User: The target is a bacterial nucleotidyltransferase family protein: MAPRPTSRAGIEEQNRLLLDRYRHFRLAADAVTATWQFHPHVMAVSLIGSVARDPWKEVPCSTPYRRARIELWHECKDLDLALWLSDLSDLNALRRKSAAAVRKLMERRRIGVAAHQVDVFILEPGTDRYLGRLCAFNACPKGKRECLVPGCGDMPFLRQHDEFEWWADTLAPGGAVRLFDRASGTVATAASLRLPETAESG

The starting design is a 72-residue minibinder: NRLIDAAERFARRALRAGDPRVQFNPGFIFAMNGLDFLFDEGLLDDDERREFREIYQDVRDDRERAKRERRR

Co-folded model of the target and the binder:
């Protein structure tokens, strides 16, 4: 019989799954970076967002835990990557490579990350100017206001969201981990980032 | 064929259920990765490609909405 969600055993199981999600997204980041580093336009790759940070506990929005004011590890919903490109003319090839990388990770290691969970933020080398998001289908999604930014769609597969704001501190120390830099070579692996210890997860 | 049909039916049913946690279900992840592979390989017909794009955009819209609600 599965333990109740708010029981000690239920909380421990949920926290284990939440930390496994950090691990799985970090493995996906390394898999994507491994395929991108061979593309001549790729100048650097960094892991950003919640997956790049040390995990923290919070009261989640889920009703059983929220009502009981139980803290769990933060739930990572996306893998966020920053990608510096010297040229924007081959974005579909980069999109296909990232999708293939996570599929291979699933097939070979049974790690459940899908292409739609990978968000790629494109930056200009040298300036760190935000250029847009890597798009899956070379089309603006219906029901979104992504085309309010001048130049949205000027390059195939380059889009952005109108309500999205690129925060200046996204790349600050503690918020980003450089994985690859063409000038200096491979810098780090996301899988080596520390996670809190859990009961032997496996 | 049967695999494509099953993956599409599962993905569509999961979205209609409206539970955002369904998107982390291993079967859903497998279905979405499989559909993405078939799309990239040109193995979907015009109707199937259209349907996959719609499913994909619906999944991303749900995630973006969840992000905005959390920021409020």
């Amino acid at each position: 019989m599965a333990p109740r969600p708010t029981s000690r055993a239920g909380i421990e199981e949920q926290n284990r799954l939440l930390l496994d999600r950090y691990r799985h997204f970090r493995l996906a980041a390394d898999a994507v970076t491994a395929t991108w580093q061979f593309h001549p336009h790729v100048m650097a790759v960094s892991l950003i967002g919640s997956v790049a940070r040390d995990p923290w506990k919070e009261v989640p929005c889920s009703t059983p835990y929220r009502r009981a004011r139980i803290e769990l590890w933060h739930e990572c919903k996306d893998l966020d990557l920053a990608l510096w490109l010297s040229d924007l003319s081959d974005l579909n090839a980069l999109r296909r490579k990232s999708a293939a990388a996570v599929r291979k990770l699933m097939e070979r290691r049974r790690i459940g990350v899908a292409a739609h969970q990978v968000d790629v933020f494109i930056l200009e080398p040298g300036t760190d100017r935000y250029l847009g998001r890597l798009c899956a289908f070379n089309a603006c999604p219906k029901g979104k206001r992504e085309c309010l930014v001048p130049g949205c769609g000027d390059m195939p597969f380059l889009r952005q969201h109108d309500e999205f704001e690129w925060w200046a501190d996204t790349l600050a120390p503690g918020g980003a981990v450089r994985l690859f830099d063409r000038a200096s070579g491979t810098v780090a692996t996301a899988a080596s980032l520390r996670l809190p210890e859990t009961a032997e997860s496996g | 064929n049967r695999l494509i049909d099953a993956a599409e039916r599962f993905a569509r049913r999961a979205l209609r259920a409206g539970d955002p946690r369904v998107q982390f279900n291993p079967g859903f992840i497998f279905a979405m990765n499989g559909l993405d592979f078939l799309f990239d390989e040109g193995l979907l017909d015009d109707d199937e490609r259209r349907e996959f794009r719609e499913i994909y955009q619906d999944v991303r819209d749900d995630r973006e909405r969840a992000k905005r609600e959390r920021r409020r």

Where do they meet?

Reply: The binder's second and third helices and a loop lie against the target's G112 to Q117 stretch and its surroundings. These include R95, R96 and R103 on a target helix, F137 and P141 in a loop, and the charged R21, K77, D78 and D119. Every structure here, and every gain, loss or lack of change, is a computed estimate rather than a measurement.

User: Call the best design so far the reference, and make each swap on it. What does D to T at position 36 do?

Reply: The binder's D36, in helix 2, forms a salt bridge with the target's R103. The swap comes out ahead in the prediction and joins the reference. Threonine gives up the bridge and only grazes the target's A99 and A115. A small, uncharged side chain may suit these alanines better than a carboxylate does.

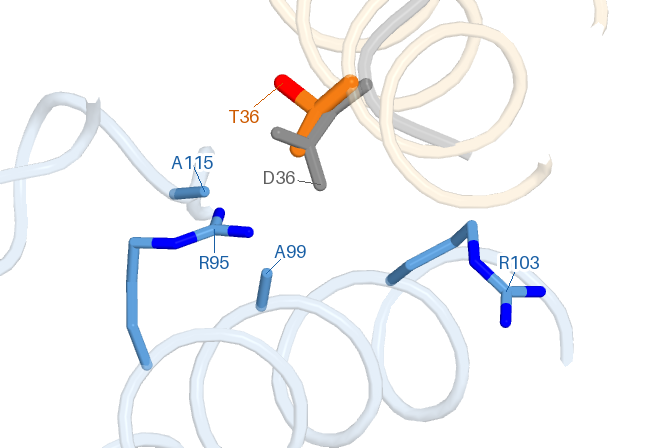
D to T at position 36, with the old side chain gray, the new one orange, and target residues R95, A99, R103 and A115 blue. In every panel, a dashed line is a polar contact in that particular model; the text follows the consensus of the predictions, so the two can differ.

User: And V to A at position 59?

Reply: The binder's V59, in helix 3, rests against the target's H116. Predicted affinity rises, so the swap is kept. Alanine still touches H116, and the binder's R63 now meets that histidine and hydrogen-bonds to its backbone. Less bulk probably lets the helix settle closer.

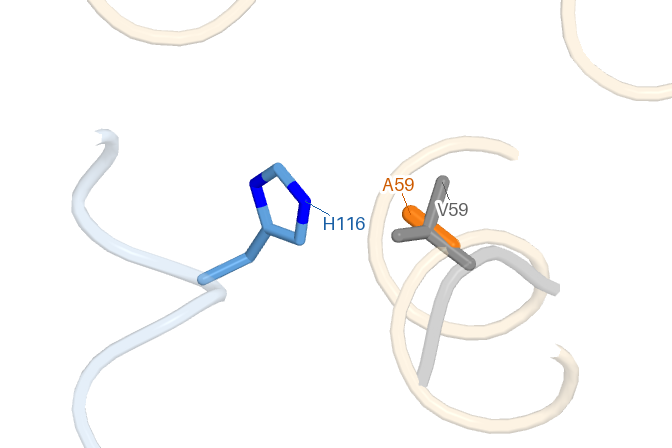
V to A at position 59, beside target H116.

User: What about R to W at position 53?

Reply: The binder's R53, also in helix 3, lies against the target's F137. Predicted binding is much weaker, and arginine stays. Tryptophan touches both F137 and P141 of the target, so the cause is not obvious from its contacts. Its rigid ring may disturb how the helix sits.

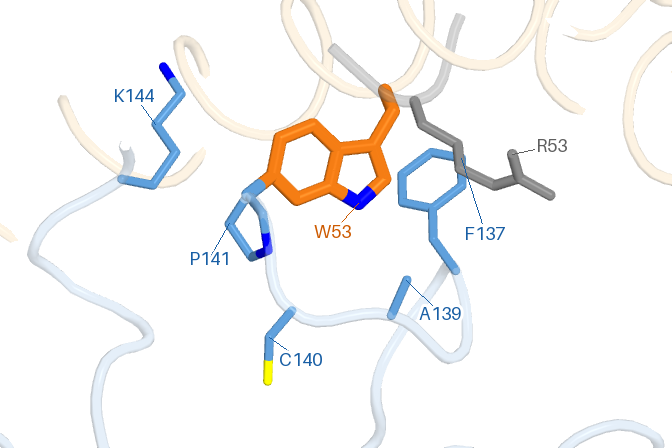
R to W at position 53, near target F137 and P141.

User: How does F to A at position 24 fare?

Reply: This binder loop residue contacts the target's R21, F25 and K77. The predicted effect is positive, and the design becomes the reference. Alanine retains only the R21 contact, but the binder's Q23 gains hydrogen bonds to the target's R21 and Q117, and the backbone of binder P20 gains one to K77. Removing the ring seems to let the loop approach.

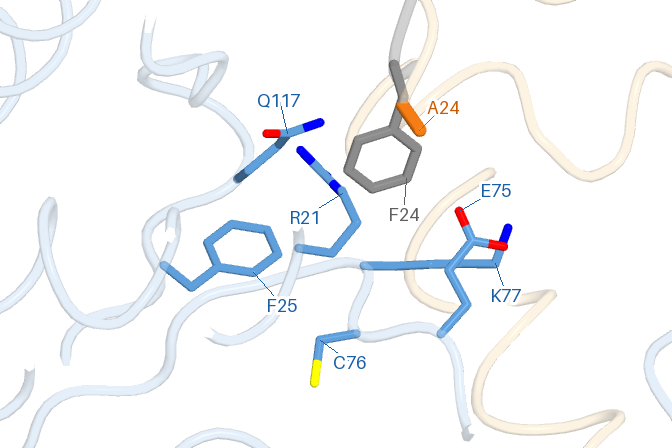
F to A at position 24, with target R21, F25 and K77.

User: What happens with R to G at position 70?

Reply: R70, near the binder's end, makes a salt bridge with the target's E58. The swap is predicted to be neutral and is not carried forward. Glycine has no lasting target contact, suggesting that this peripheral bridge contributes little.

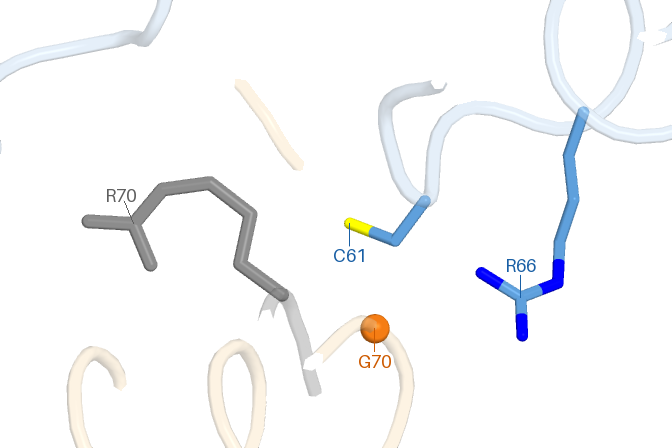
R to G at position 70, with the old binder laid onto the new pose, near target C61 and R66.

User: And F to H at position 52?

Reply: The binder's F52, in helix 3, leans on the target's F137. This design comes out behind in the prediction, so phenylalanine remains. Histidine also meets F137, but its smaller, more polar ring is probably a poorer partner for that hydrophobic side chain.

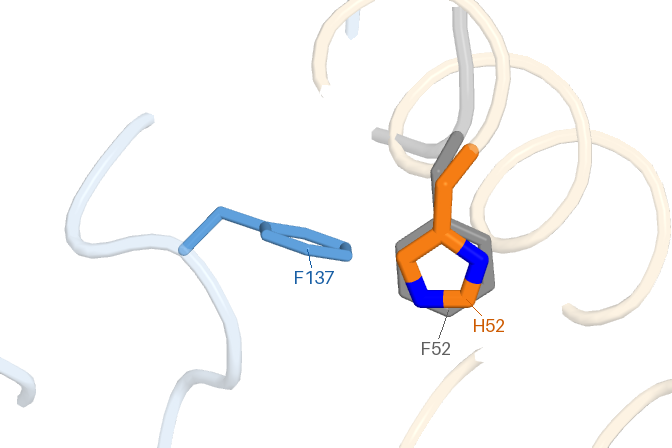
F to H at position 52, beside target F137.

User: What about F to M at position 37?

Reply: In helix 2, the binder's F37 lies along the target's R103. Predicted affinity holds about level, and the reference stands. Methionine keeps the contact, so a flexible nonpolar chain apparently serves as well as a ring.

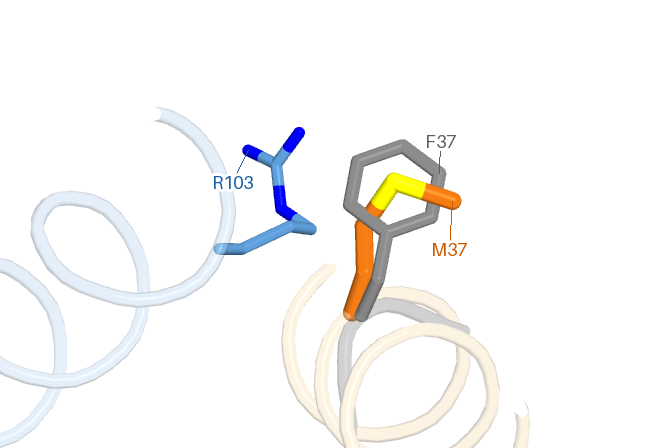
F to M at position 37, beside target R103.

User: What does Q to Y at position 57 do?

Reply: The binder's Q57, in helix 3, just brushes the target's P141. The predicted effect is neutral, and glutamine stays. Tyrosine makes fuller contact with the target's F137 and P141, but covering more of this loop seems to add little.

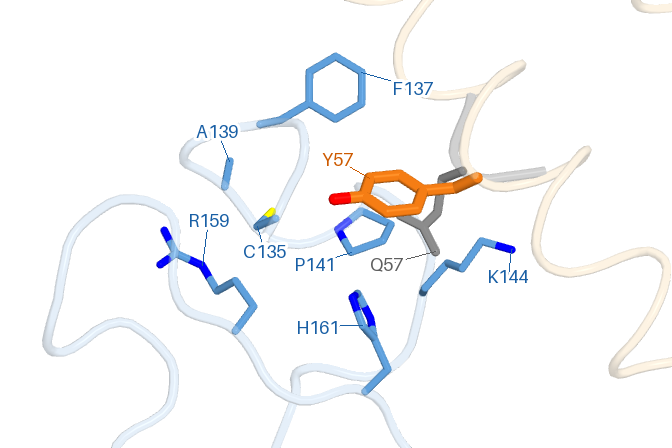
Q to Y at position 57, near target F137, P141 and K144.

User: And R to W at position 63?

Reply: From helix 3, the binder's R63 touches the target's K77, forms salt bridges with D78 and D119, and hydrogen-bonds to the H116 backbone. Predicted affinity falls sharply, and the swap is dropped. Tryptophan lies against K77 and D78 without those polar links, while the binder's P20, Q23 and A24 all lose contacts. The large ring may wedge the surfaces apart.

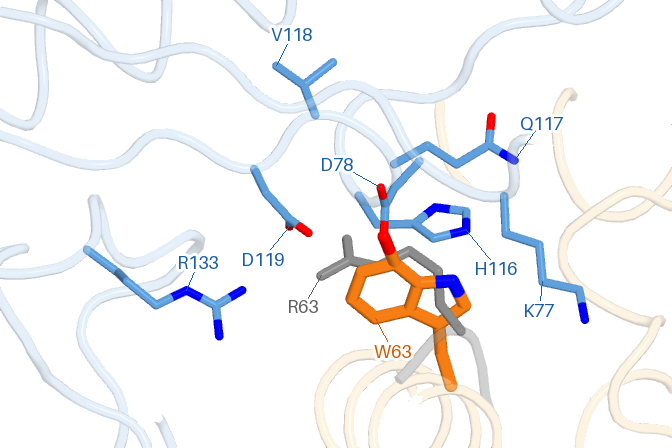
R to W at position 63, among target K77, D78, H116 and D119.

User: How about Q to V at position 23?

Reply: In the binder's loop, Q23 hydrogen-bonds to the target's H116 and Q117, and through its own backbone to the target's R21 and Q117. The swap is predicted to be strongly deleterious, so the reference is unchanged. Valine only skims the target's R21 and E75, and the binder's P20 and A24 lose their contacts. Glutamine's amide probably holds this loop in place.

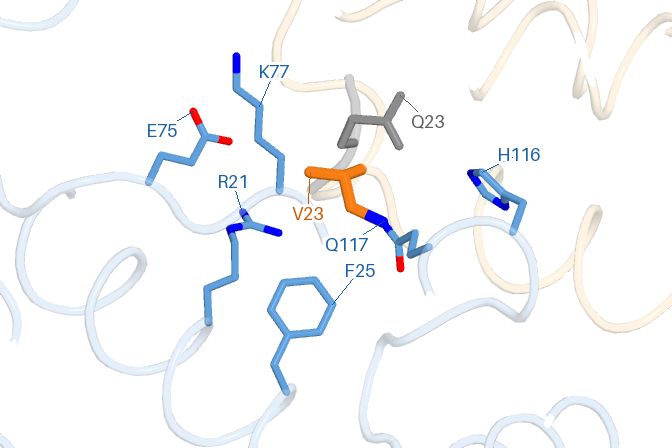
Q to V at position 23, with target R21, E75, H116 and Q117.

User: And Q to Y at position 23?

Reply: This replaces the same glutamine, with its links to the target's R21, H116 and Q117. The design comes out far behind in the prediction and is set aside. Tyrosine hydrogen-bonds to the target's E75, touches K77 and keeps the backbone bond to Q117, but loses the side-chain bonds to H116 and Q117. Glutamine's particular reach and geometry appear to matter.

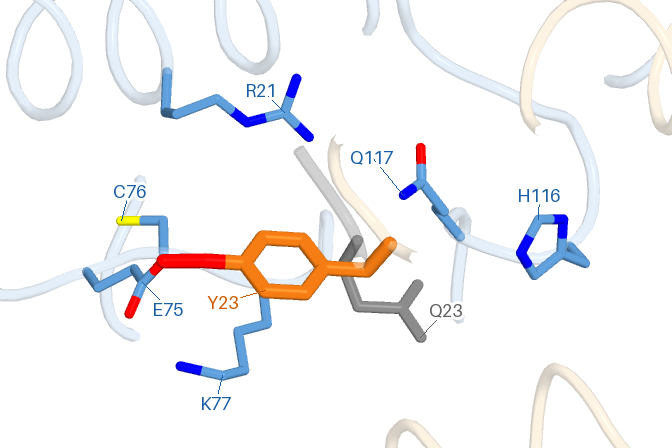
Q to Y at position 23, with target E75, K77, H116 and Q117.

User: What about R to I at position 63?

Reply: The binder's R63 still pairs with the target's D78 and D119 and bonds to the H116 backbone. Predicted binding is stronger with isoleucine, which enters the reference. It nestles against the target's K77, D78 and Q117, while the binder's R60 takes up a salt bridge to D78. Given the tryptophan result, fit probably matters more than charge here, with a neighbor supplying the ionic partner.

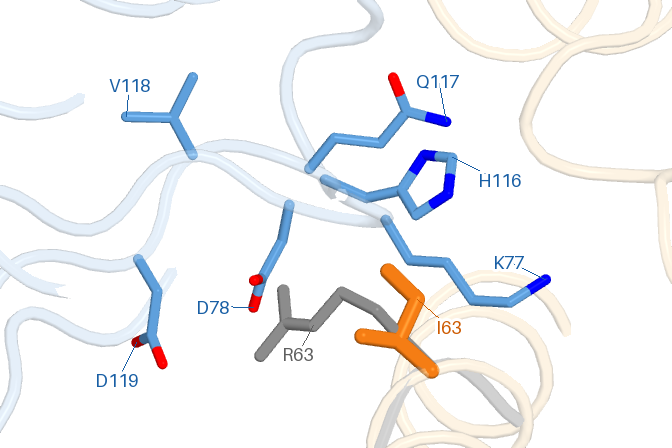
R to I at position 63, among target K77, D78, Q117 and D119.

User: What happens with F to G at position 39?

Reply: The binder's F39, in helix 2, touches the target's F137. Predicted binding is essentially unchanged, and the reference keeps phenylalanine. Glycine makes no consistent target contact. The ring may be dispensable because the binder's F52, R53 and Y56 also cover F137.

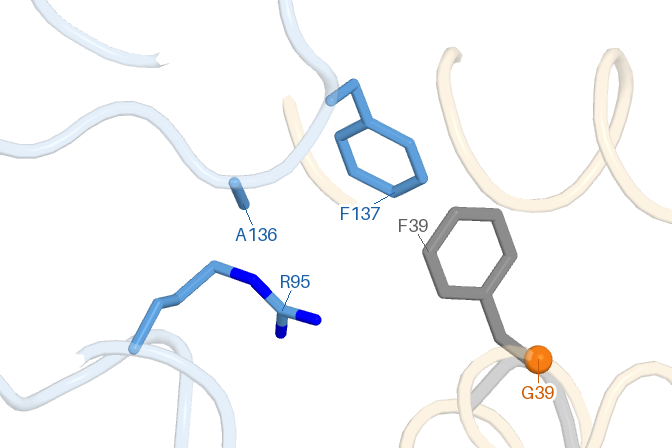
F to G at position 39, near target R95, A136 and F137.

User: And R to M at position 53?

Reply: The binder's arginine here rests on the target's F137. The swap is predicted to be neutral and is not adopted. Methionine preserves the contact. Since tryptophan fares poorly, the position seems to need a slender, flexible chain more than a charge.

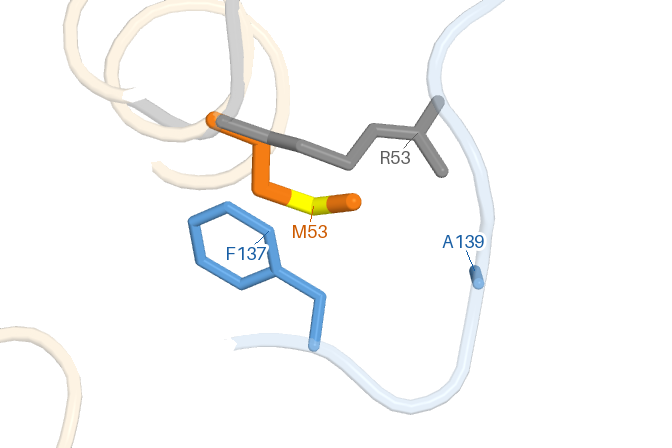
R to M at position 53, beside target F137 and A139.

User: How does I to N at position 29 fare?

Reply: The binder's I29, in helix 2, covers the target's G112, V113 and A114. The predicted effect is strongly negative, so isoleucine stays. Asparagine still touches A114 and hydrogen-bonds to the target's Q117 and G112 backbone, but the binder's P20 and R21 lose their polar contacts. The new bonds apparently cannot replace a snug hydrophobic fit.

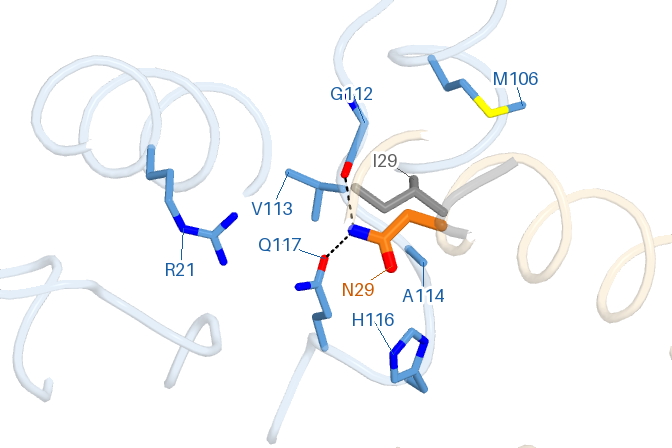
I to N at position 29, with target G112, V113, A114 and Q117.

User: What about F to D at position 39?

Reply: Again the binder's phenylalanine starts against the target's F137. Predicted affinity hardly moves, leaving the reference as it is. Aspartate makes only glancing contact with F137. Together with the glycine result, this suggests a tolerant position.

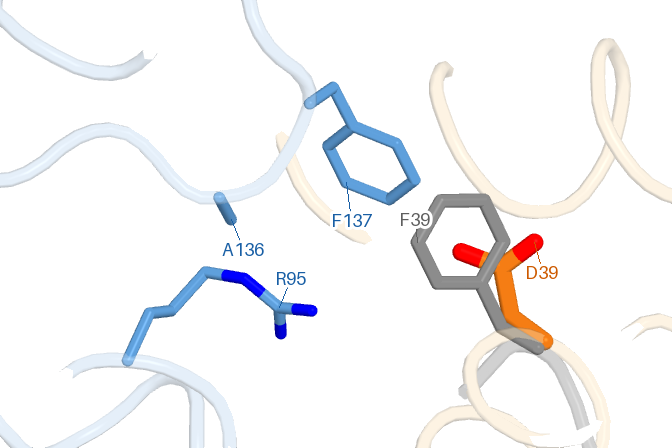
F to D at position 39, near target R95, A136 and F137.

User: And A to N at position 24?

Reply: The binder's A24 touches the target's R21. The design comes out about even in the prediction, and alanine remains. Asparagine hydrogen-bonds to the target's R21, E75 and C76 backbone, while the binder's Q23 loses bonds to the target's R21 and Q117. Gains and losses plausibly cancel.

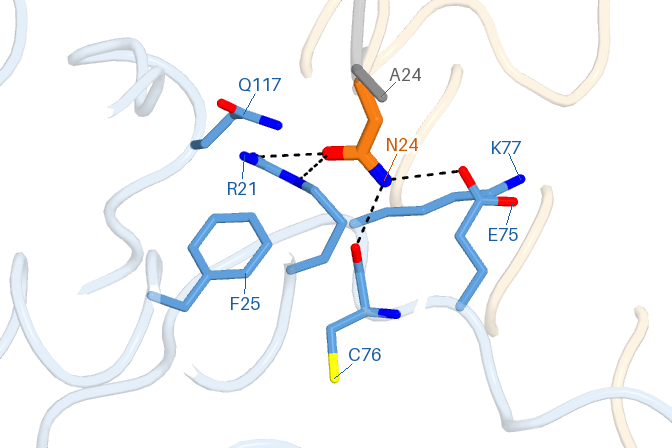
A to N at position 24, with target R21, E75 and C76.

User: What does R to F at position 68 do?

Reply: The binder's R68, in helix 3, has no persistent contact with the target. The predicted effect is neutral, and the swap is left out. Phenylalanine finds no partner either, probably because the position lies outside the interface.

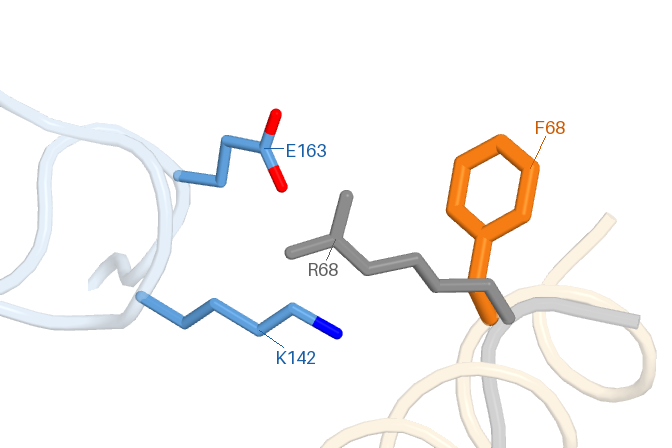
R to F at position 68, with target K142 and E163.

User: Which design is best overall?

Reply: It combines D to T at position 36, V to A at position 59, F to A at position 24 and R to I at position 63. Its predicted binding is much stronger than the starting design's, and its interface is modelled with confidence.

Its sequence is: NRLIDAAERFARRALRAGDPRVQANPGFIFAMNGLTFLFDEGLLDDDERREFREIYQDARDDIERAKRERRR

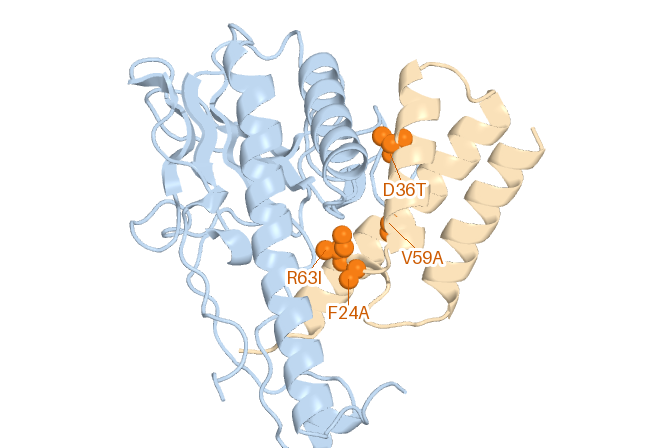
The whole final complex, with the target pale blue, the binder pale orange, and side chains that differ from the start as orange spheres.

User: So what does this target want from a binder?

Reply: The predictions favor a close fit around the target's G112 to Q117 stretch, with glutamine at binder position 23 bonding to H116 and Q117, and hydrophobic isoleucine at 29 covering G112 to A114. Against the target's F137, they favor phenylalanine at 52 and a flexible chain at 53. They also prefer small residues at 24 and 59, uncharged threonine at 36 and compact isoleucine at 63. The binder's N33 and Y56, and the salt bridges from its D40, R60 and K67, are part of the modelled interface, though no swap tests them.

Binder positions 37, 39, 57, 68 and 70 tolerate the swaps tried. The predictions argue against tryptophan at 53 or 63, more polar residues at 29 or 52, and replacing Q23. A side chain's own new contacts are a poor guide unless its neighbors also keep theirs.